# A Nanobody Against Holo-[acyl-carrier-protein] Synthase: Reading an Interface Edit by Edit

## The target and its site

The target is holo-[acyl-carrier-protein] synthase from an Ignavibacteriota bacterium, an enzyme that attaches the phosphopantetheine arm to acyl carrier protein. The sequence used may be one domain of it.

Target sequence: MVEGVGIDIIEVSRIQKSIEDYGELFKDKVFTREEKAYCSEKPFPYQHYAARFAAKEAFSKATGTGWNDTFSWQEVEVINEASGKPYLRLRGLALKNVGRKRVFLSLSHSGDYVAAVVVIEG

The binder is a nanobody of 118 residues, numbered here straight along the chain and not by an antibody scheme.

Starting design: QVQLVETGGGLVQAGGSLRLSCATSGFIIGLNNNGWYRQAPGKERELVASIRILGGPEYADSVKGRFTISRDNAKNTISLEMNSLKPDDTAVYYCNIRDLSYDNYNNWGQGTQVTVSS

Predicted starting complex, target first:
């Protein structure tokens, strides 16, 4: 049964501006080491940073915690399979919130926008 | 040290307006989630409005269209503009900064009383 759905859309330029304004303070707060490594090797890294940010936001909305977040940014990690397919690796309170449920992630990019959809299935 | 200080509360007639302000120190508020909560006598504290890192504002259904949350990163100030106030809006209003990094700390002000008379 679908137990939660979350969507987030964000402008790539807003992520770029935050990285320009706050540098490593922003990146270290939001992204894991593995996520930073993945994004920084891409020819257009800001799009990939934006996708990870949107994925974490979409996850928070899917769990129903969008108003009162109970887990940290680093507990929700976007990993790409060899095929390029993204999925969420969860830790800590984020993992406990989901329990044994299945979590699906889809990402899309168009122009300056990135969209992320998360589905939680019981 | 970290501090959050709310101001702008008071007594107002129904239909009136107030602007709450939260002066913060010890934070980079643009790198954290920020919000306003309220607690009426005998009730649990409830979220009124929030701004997430890189998110737009979100509101409780009971205040949508009447309240506006804003954040001034340069002044380290979080504000709540409250219009069309109703007696049901009577509560102590608290400013909140939530650090969603690994520590995940909540930080609260002392609160400011808002009283809406009929």
């Amino acid at each position: 049964m679908v137990e939660g759905v979350g969507i987030d859309i964000i402008e790539v330029s807003r992520i770029q501006k935050s990285i320009e304004d706050y540098g490593e303070l922003f990146k270290d707060k939001v992204f894991t080491r593995e996520e930073k490594a993945y994004c920084s090797e891409k020819p257009f890294p800001y799009q990939h940073y934006a996708a990870r940010f949107a994925a974490k936001e979409a996850f928070s909305k899917a769990t129903g915690t969008g108003w009162n977040d109970t887990f940290s940014w680093q507990e929700v990690e976007v990993i790409n399979e060899a095929s390029g397919k993204p999925y969420l690796r969860l830790r800590g309170l984020a993992l406990k919130n989901v329990g044994r449920k299945r979590v699906f992630l889809s990402l899309s990019h168009s122009g300056d926008y990135v969209a992320a959809v998360v589905v939680i299935e019981g | 040290q970290v501090q959050l200080v709310e101001t702008g509360g008071g007594l107002v007639q129904a239909g009136g307006s107030l602007r709450l302000s939260c002066a913060t120190s010890g934070f980079i508020i643009g790198l954290n989630n920020n919000g306003w909560y309220r607690q009426a006598p005998g009730k649990e504290r409830e979220l009124v409005a929030s701004i997430r890192i890189l998110g737009g504002p979100e509101y409780a259904d009971s205040v949508k269209g009447r309240f506006t949350i804003s954040r001034d990163n340069a002044k380290n100030t979080i504000s709540l503009e409250m219009n069309s106030l109703k007696p049901d809006d009577t509560a102590v209003y608290y400013c909140n900064i939530r650090d969603l990094s690994y520590d995940n700390y909540n930080n609260w002000g002392q609160g400011t009383q808002v009283t809406v008379s009929s």

The site on the target has two characters. Its helices offer a greasy patch, with I15, Y22, L25, F26 and F53, edged by the charged residues R14, K29 and E57. Beside it runs a loop, G66 to S72, containing W67 and the acidic D69, and then W73.

In the starting design, CDR1 lay near target Y22 and K29, CDR2 covered the greasy patch, and CDR3 followed the loop. Structures and outcomes alike were computed, and no experiment has confirmed any of them.

## The CDR3 edge and the CDR2 arginine

The first mutant carried N104H. In CDR3, the side chain of binder N104 hydrogen-bonded to the backbone of target T70. The mutant was predicted to bind about as well as the starting design, which stayed the working design. H104 held no lasting contact with the target, so that single hydrogen bond was probably worth little by itself.

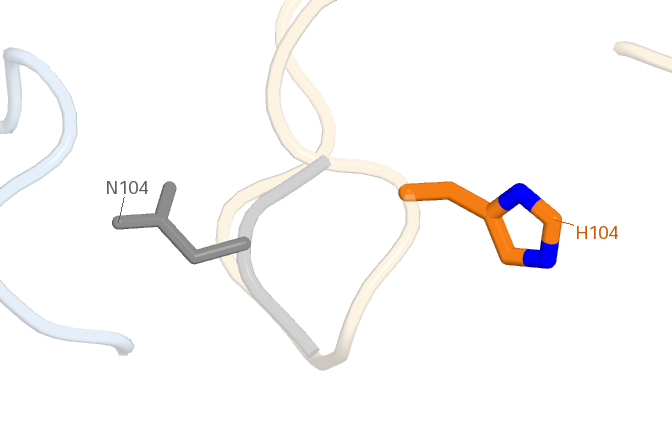
N104H, old side chain gray and new one orange, with the old binder laid onto the new pose; no target residue, which would be blue, is close enough to be drawn. Dashes in these pictures mark polar contacts in a single prediction; a bond that most other predictions lack is treated as absent in the text.

The next edit was R52L. Binder R52, in CDR2, formed a salt bridge with target E57, and its side chain also hydrogen-bonded to the backbone of G66. The mutant was predicted to bind far more weakly and was dropped. L52 could not be placed with confidence. Leucine has no charge to offer E57, which likely accounts for much of the loss.

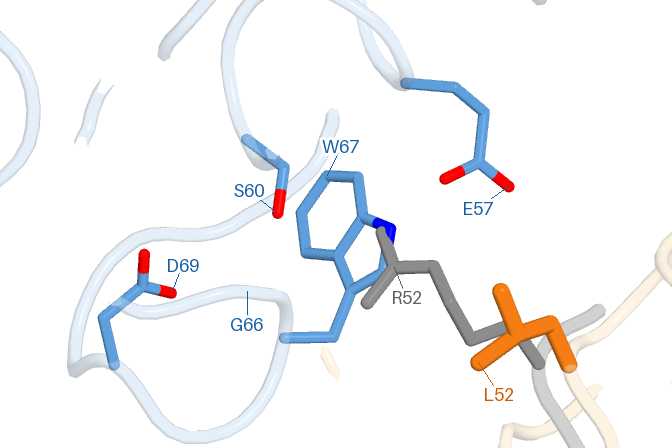
R52L, shown with target residues E57, S60, G66, W67 and D69.

R52K+R98I came next. R52 had the contacts just described, while the side chain of R98, in CDR3, hydrogen-bonded to the backbone of target D69. This was a poorer predicted binder, and the working design stood. K52 only grazed E57, I98 settled against N68, and binder L54 lost its contact with I10. Lysine keeps the positive charge but seems not to have replaced arginine's reach to both partners; how much R98I added cannot be separated.

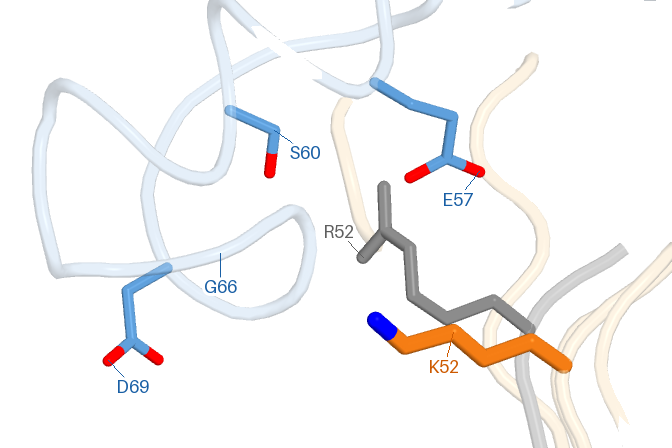
R52K, shown with target residues E57, S60, G66 and D69.

## The hydrophobic tip of CDR2

L54M changed the residue deepest in the greasy patch. Binder L54 touched target I10, I15, S18, F26 and F53, and its backbone hydrogen-bonded to R14. The mutant was predicted to bind more weakly and was not kept. M54 held the backbone bond and most of the contacts, adding R14 but losing I10. Methionine is the more flexible side chain, and holding it still may have carried a cost.

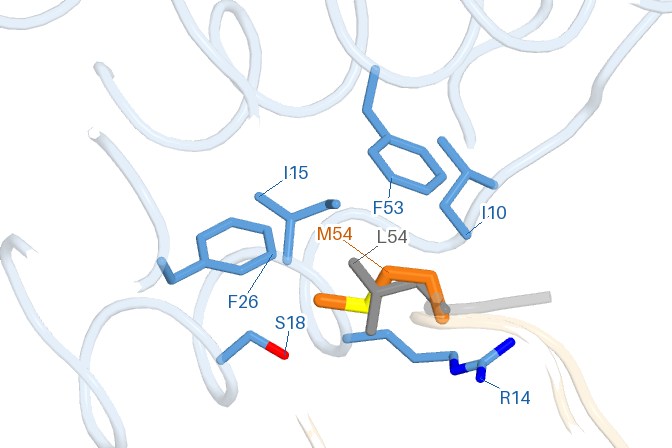
L54M, shown with target residues I10, R14, I15, S18, F26 and F53.

The following mutant, S50R+I53V+G55S, altered three CDR2 positions. S50 rested on target W67, I53 sat among F26, F53 and W73, and G55 came only lightly near R14. The trio made a poorer predicted binder and was set aside. R50 stayed on W67 and its side chain gained hydrogen bonds to the backbone of G66 and W67, S55 was no closer than G55, and binder R98 gained a contact with D69. V53, however, only skimmed its three old neighbors. Valine is smaller than isoleucine and may have filled the patch less well, though the edits were not tested apart.

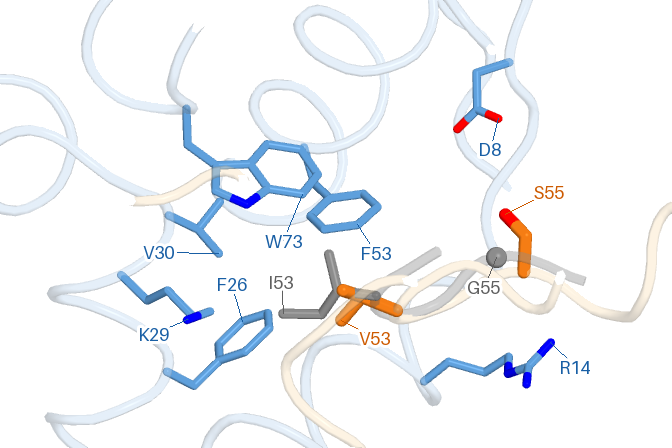
I53V and G55S, shown with target residues D8, R14, F26, K29, V30, F53 and W73.

## CDR3 along the target loop

L100K put a charge where a greasy side chain had been. Binder L100 lay against target W73, and the two shared a backbone-to-backbone hydrogen bond. The mutant was predicted to bind more tightly and became the working design. K100 kept both contacts with W73 and added a salt bridge with D69. R98 now paired with D69 as well, Y37 hydrogen-bonded to W67, and R52 also touched W67, while L54 lost I10. The likeliest reason is simple charge attraction between lysine and the acidic D69.

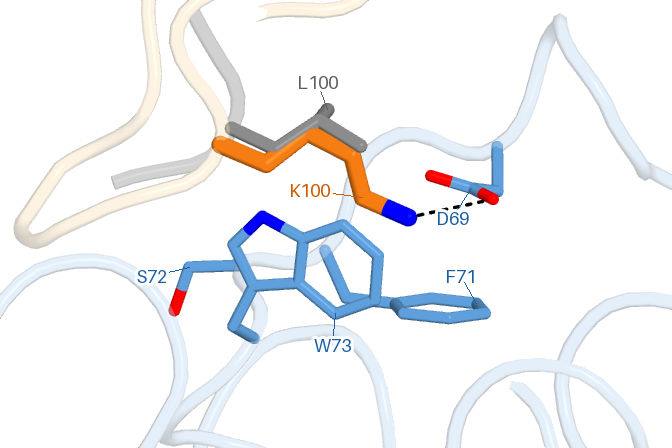
L100K, shown with target residues D69, F71, S72 and W73.

D99Y was tried on this new working design. Its neighbor in CDR3, binder D99, formed a salt bridge with target K29. The mutant was a poorer predicted binder and went no further. Y99 still lay against K29, and K100 gained contacts with D69 and F71, but L31 came away from K29, R52 from W67 and I53 from F26. A neutral tyrosine cannot replace the salt bridge, which probably mattered most.

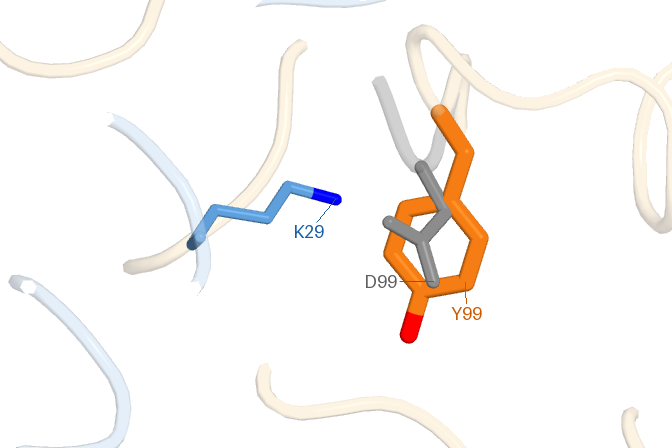
D99Y, shown with target residue K29.

N33D moved to CDR1, where binder N33 rested on target W67. The prediction put this mutant level with the working design, which was retained. D33 rested on W67 just as asparagine had, and the unchanged contact fits the unchanged outcome.

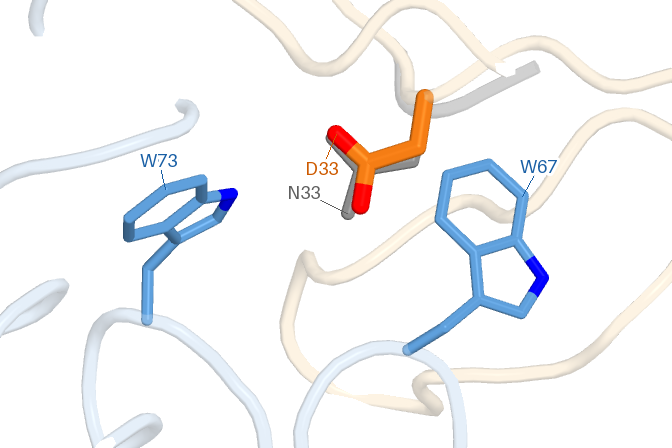
N33D, shown with target residues W67 and W73.

R98N+Y102T returned to CDR3. Binder R98 now had a salt bridge with target D69 and side-chain hydrogen bonds to the backbone of D69 and F71; the backbone of Y102 hydrogen-bonded to Q74. The pair was predicted to bind more weakly and was rejected. N98 bonded only to the backbone of W67, and T102 came faintly near S72. Y37 and N104 lost their hydrogen bonds to W67 and T70, although L54 regained I10 and Y105 reached T70 and F71. Uncharged asparagine cannot pair with D69, a probable part of the loss, but Y102T may share in it.

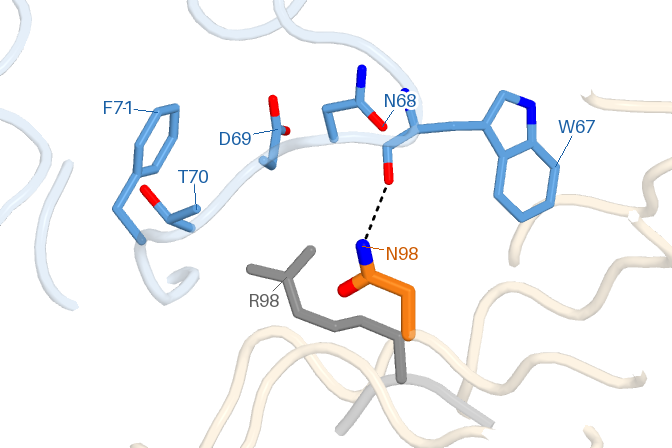
R98N, shown with target residues W67, N68, D69, T70 and F71.

N32S+S50R+Y102F touched all three loops. Binder N32 was only marginally in contact with target K29, S50 rested on W67, and the backbone of Y102 bonded to Q74. The mutant was a poorer predicted binder, so the working design was unchanged. R50 stayed on W67, but S32 and F102 held nothing lasting. Y37 also left W67, R98 lost its bond to the backbone of D69, and K100 lost its backbone bond with W73. Because Y102 had bonded through its backbone, the missing hydroxyl does not directly explain that loss; a shift of the loop is more plausible.

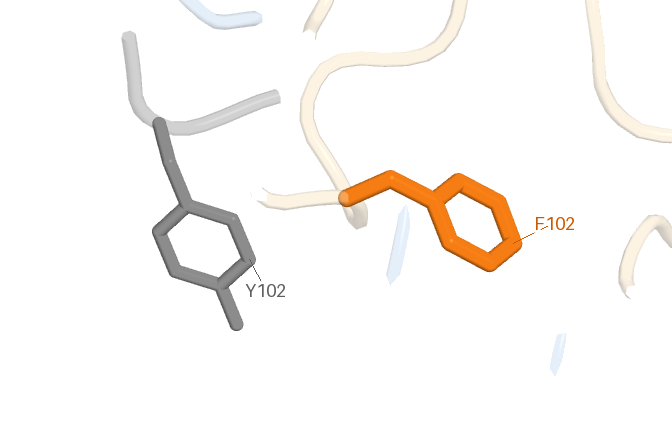
Y102F, with the old binder laid onto the new pose; no target residue is close enough to be drawn.

## The greasy patch and the bend of CDR3

I53L+S101G joined a CDR2 edit to a CDR3 edit. Binder I53 touched target F26, F53 and W73, and S101 lay against K29. The pair was predicted to bind more tightly and became the working design. L53 met the same three residues, while G101 made only light contact with K29, S72, W73 and Q74. These contacts do not explain the gain. Glycine's greater backbone freedom may have helped the loop settle, but neither edit was isolated.

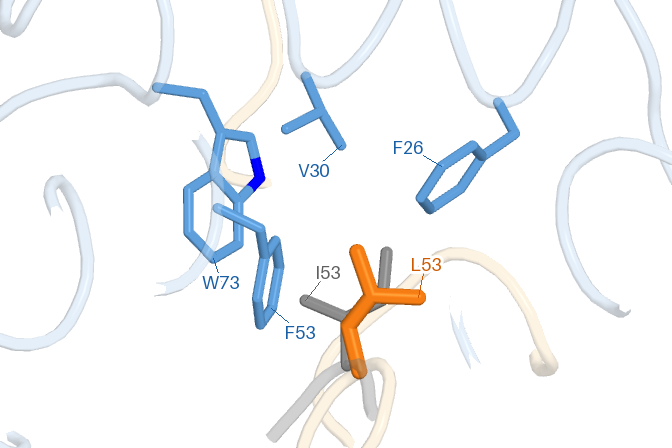
I53L, shown with target residues F26, V30, F53 and W73.

L31A+N32G+L53T followed. Binder L31 lay among target Y22, L25, F26 and K29, N32 hydrogen-bonded to K29, and L53 held the contacts just named. The mutant was predicted to bind far more weakly and was discarded. None of the three new residues could be placed reliably. Together the edits removed much of the greasy surface facing the patch, a likely cause, though the share of each is unknown.

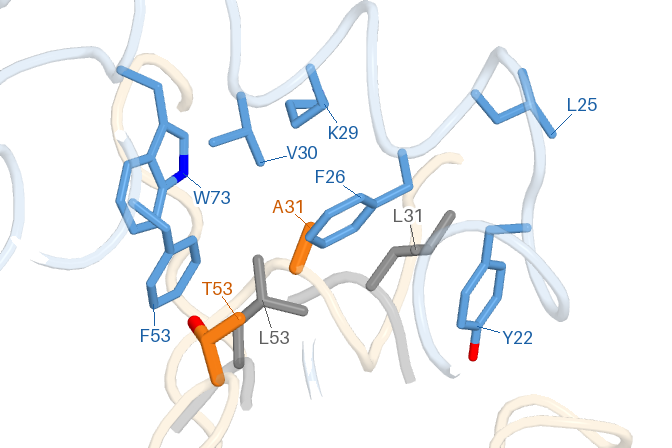
L31A and L53T, shown with target residues Y22, L25, F26, K29, V30, F53 and W73.

L53I+Y102W was next. Binder L53 still sat among target F26, F53 and W73, and Y102 lay against Q74. This proved a poorer predicted binder and was not adopted. I53 and W102 touched the same residues as their predecessors, so the contacts leave the result unexplained.

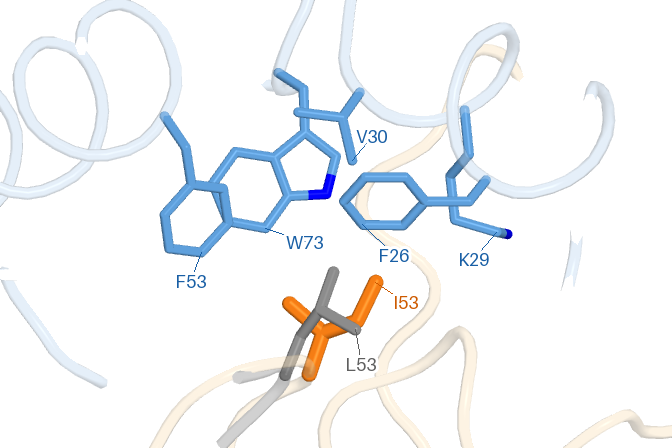
L53I, shown with target residues F26, K29, V30, F53 and W73.

L31Y+Y102R+N104Q again combined CDR1 and CDR3. L31 and Y102 had the contacts already given; the side chain of N104 bonded to the backbone of target T70 and also lay against S72. The prediction was far weaker binding, and the mutant was abandoned. Q104 actually gained ground, bonding to the backbone of T70 and F71 and touching F71 and S72. R102 was only loosely near Q74, and Y31 lost F26. Tyrosine's bulk and hydroxyl may suit that greasy spot poorly, but the trio cannot be untangled.

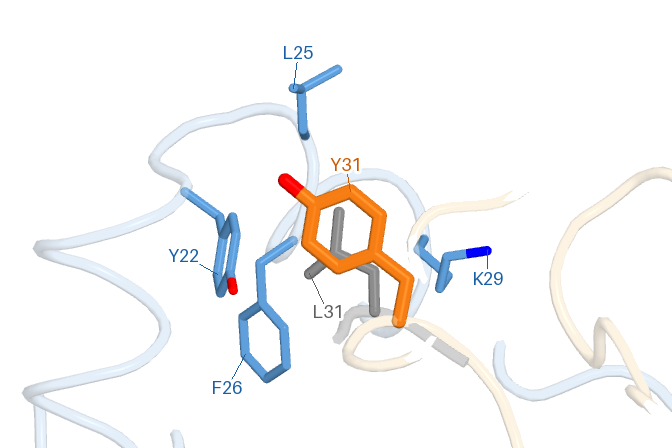
L31Y, shown with target residues Y22, L25, F26 and K29.

L54Q+G101S came after it. Binder L54 touched target I15, F26 and F53, and G101 had its light contacts around K29 and S72 to Q74. The pair was a far poorer predicted binder, leaving the working design in place. Neither new residue was positioned with confidence. A polar amide is a bad match for a greasy pocket, the probable main problem, although G101S was not tested alone.

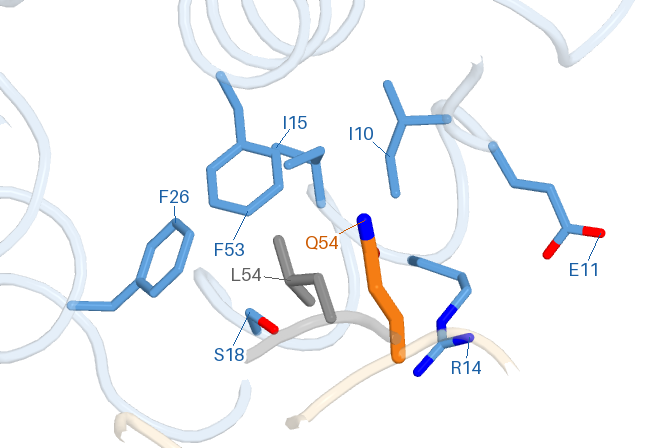
L54Q, with the variant laid onto the earlier design's pose and target residues I10, E11, R14, I15, S18, F26 and F53.

## The outlying positions and the ends of the loops

G30A+E58N+Y105T involved residues with little to do at the interface. Binder G30 came only slightly near target Y22, and E58 and Y105 had no stable contact. The mutant was predicted to bind more tightly and became the working design. A30 now rested on Y22, N58 and T105 still touched nothing consistently, and L31 gave up K29. Alanine's added methyl may have helped against the tyrosine ring, but the credit cannot be assigned.

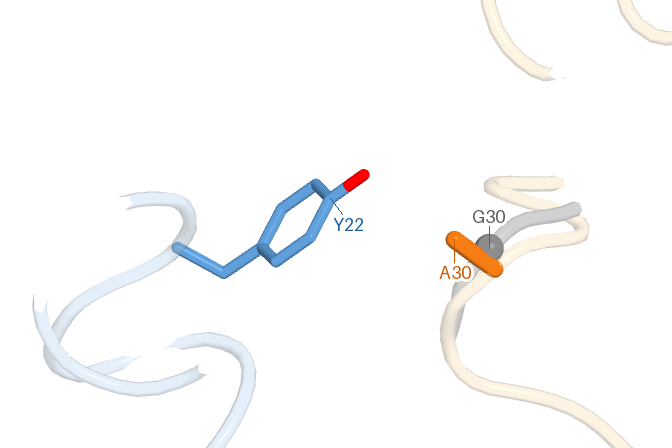
G30A, shown with target residue Y22.

I51Y+G55P altered CDR2. Binder I51 was just within reach of target W67, as was G55 of R14. The pair was predicted to bind more weakly and was passed over. Y51 did no more than I51, while P55 gained a contact with F53. Proline stiffens the backbone and may have disturbed the loop, at a cost the contacts do not show.

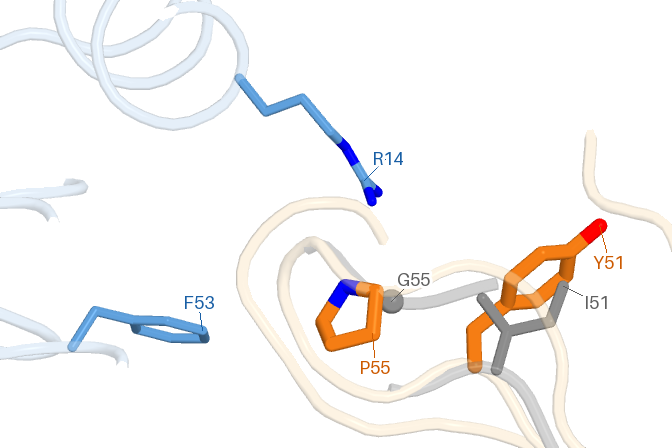
G55P and I51Y, shown with target residues R14 and F53.

L54I+Y102N came next. Binder L54 touched target R14, I15, F26 and F53, with its backbone bonded to R14; Y102 was marginal at Q74. The mutant was predicted to bind about equally well and did not displace the working design. I54 kept R14, I15 and F53 but lost F26 and the backbone bond, N102 had no firm contact, and L31 regained K29. Isoleucine is as greasy as leucine and similar in size, which may be why little changed.

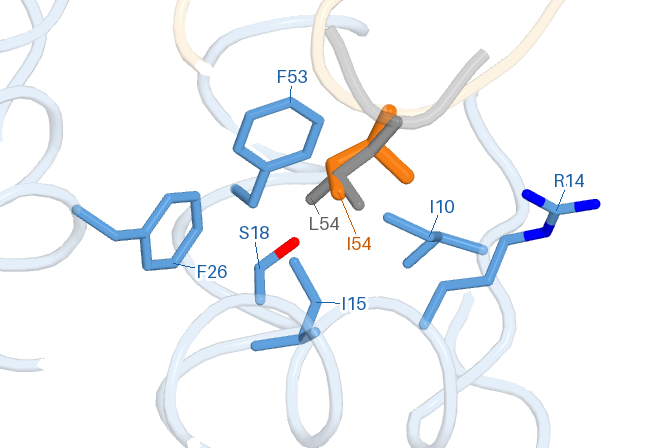
L54I, shown with target residues I10, R14, I15, S18, F26 and F53.

N33T+K100Q+G101D was tried on the same working design. Binder N33 rested on target W67, K100 held its salt bridge with D69 and both contacts with W73, and G101 had its light contacts. The mutant was predicted to bind far more weakly and was turned down. Q100 kept only the backbone bond with W73, T33 scarcely met W67, and Y37 lost its hydrogen bond there, while the backbone of D101 bonded to S72. Glutamine has no charge to pair with D69, a likely contributor among three edits.

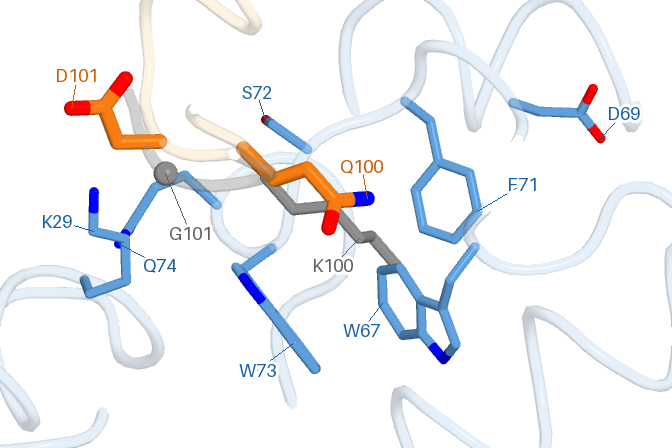
K100Q and G101D, shown with target residues K29, W67, D69, F71, S72, W73 and Q74.

## The final design

The best design was therefore the start plus L100K, I53L, S101G, G30A, E58N and Y105T. It is predicted to bind far more tightly than the starting design.

Final design: QVQLVETGGGLVQAGGSLRLSCATSGFIIALNNNGWYRQAPGKERELVASIRLLGGPNYADSVKGRFTISRDNAKNTISLEMNSLKPDDTAVYYCNIRDKGYDNTNNWGQGTQVTVSS

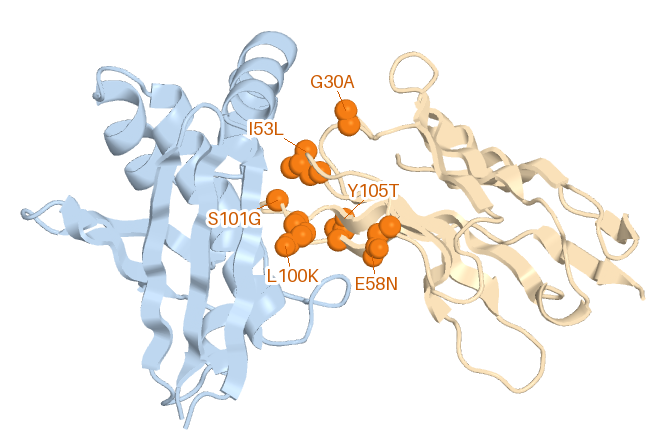
The whole final complex, target pale blue and binder pale orange, with the side chains that differ from the start as orange spheres.

## What this target wants from a binder

The predictions favor greasy side chains of leucine's size facing the helical patch. At binder 54, leucine or isoleucine served, methionine was poorer, and the mutant with glutamine fell far behind. Position 53 favors leucine, and position 31 appears to as well, though their replacements were always tested in company.

Charge should be matched. Arginine at 52 suits target E57, and losing it to leucine alone was very costly. Aspartate at 99 suits K29. Lysine at 100 suits D69, the clearest single gain, and arginine at 98 appears to help there too.

Glycine at 101 looks preferable, since both mutants that replaced it fared far worse, each alongside other edits. Position 33 tolerated aspartate, and 104 tolerated histidine. At 102, no replacement brought a gain, but none was isolated.

The things to avoid, then, are polar or undersized residues against the greasy patch and neutral ones opposite E57, K29 or D69. A longer list of contacts is also no guarantee: several mutants gained some and were still predicted to bind more weakly.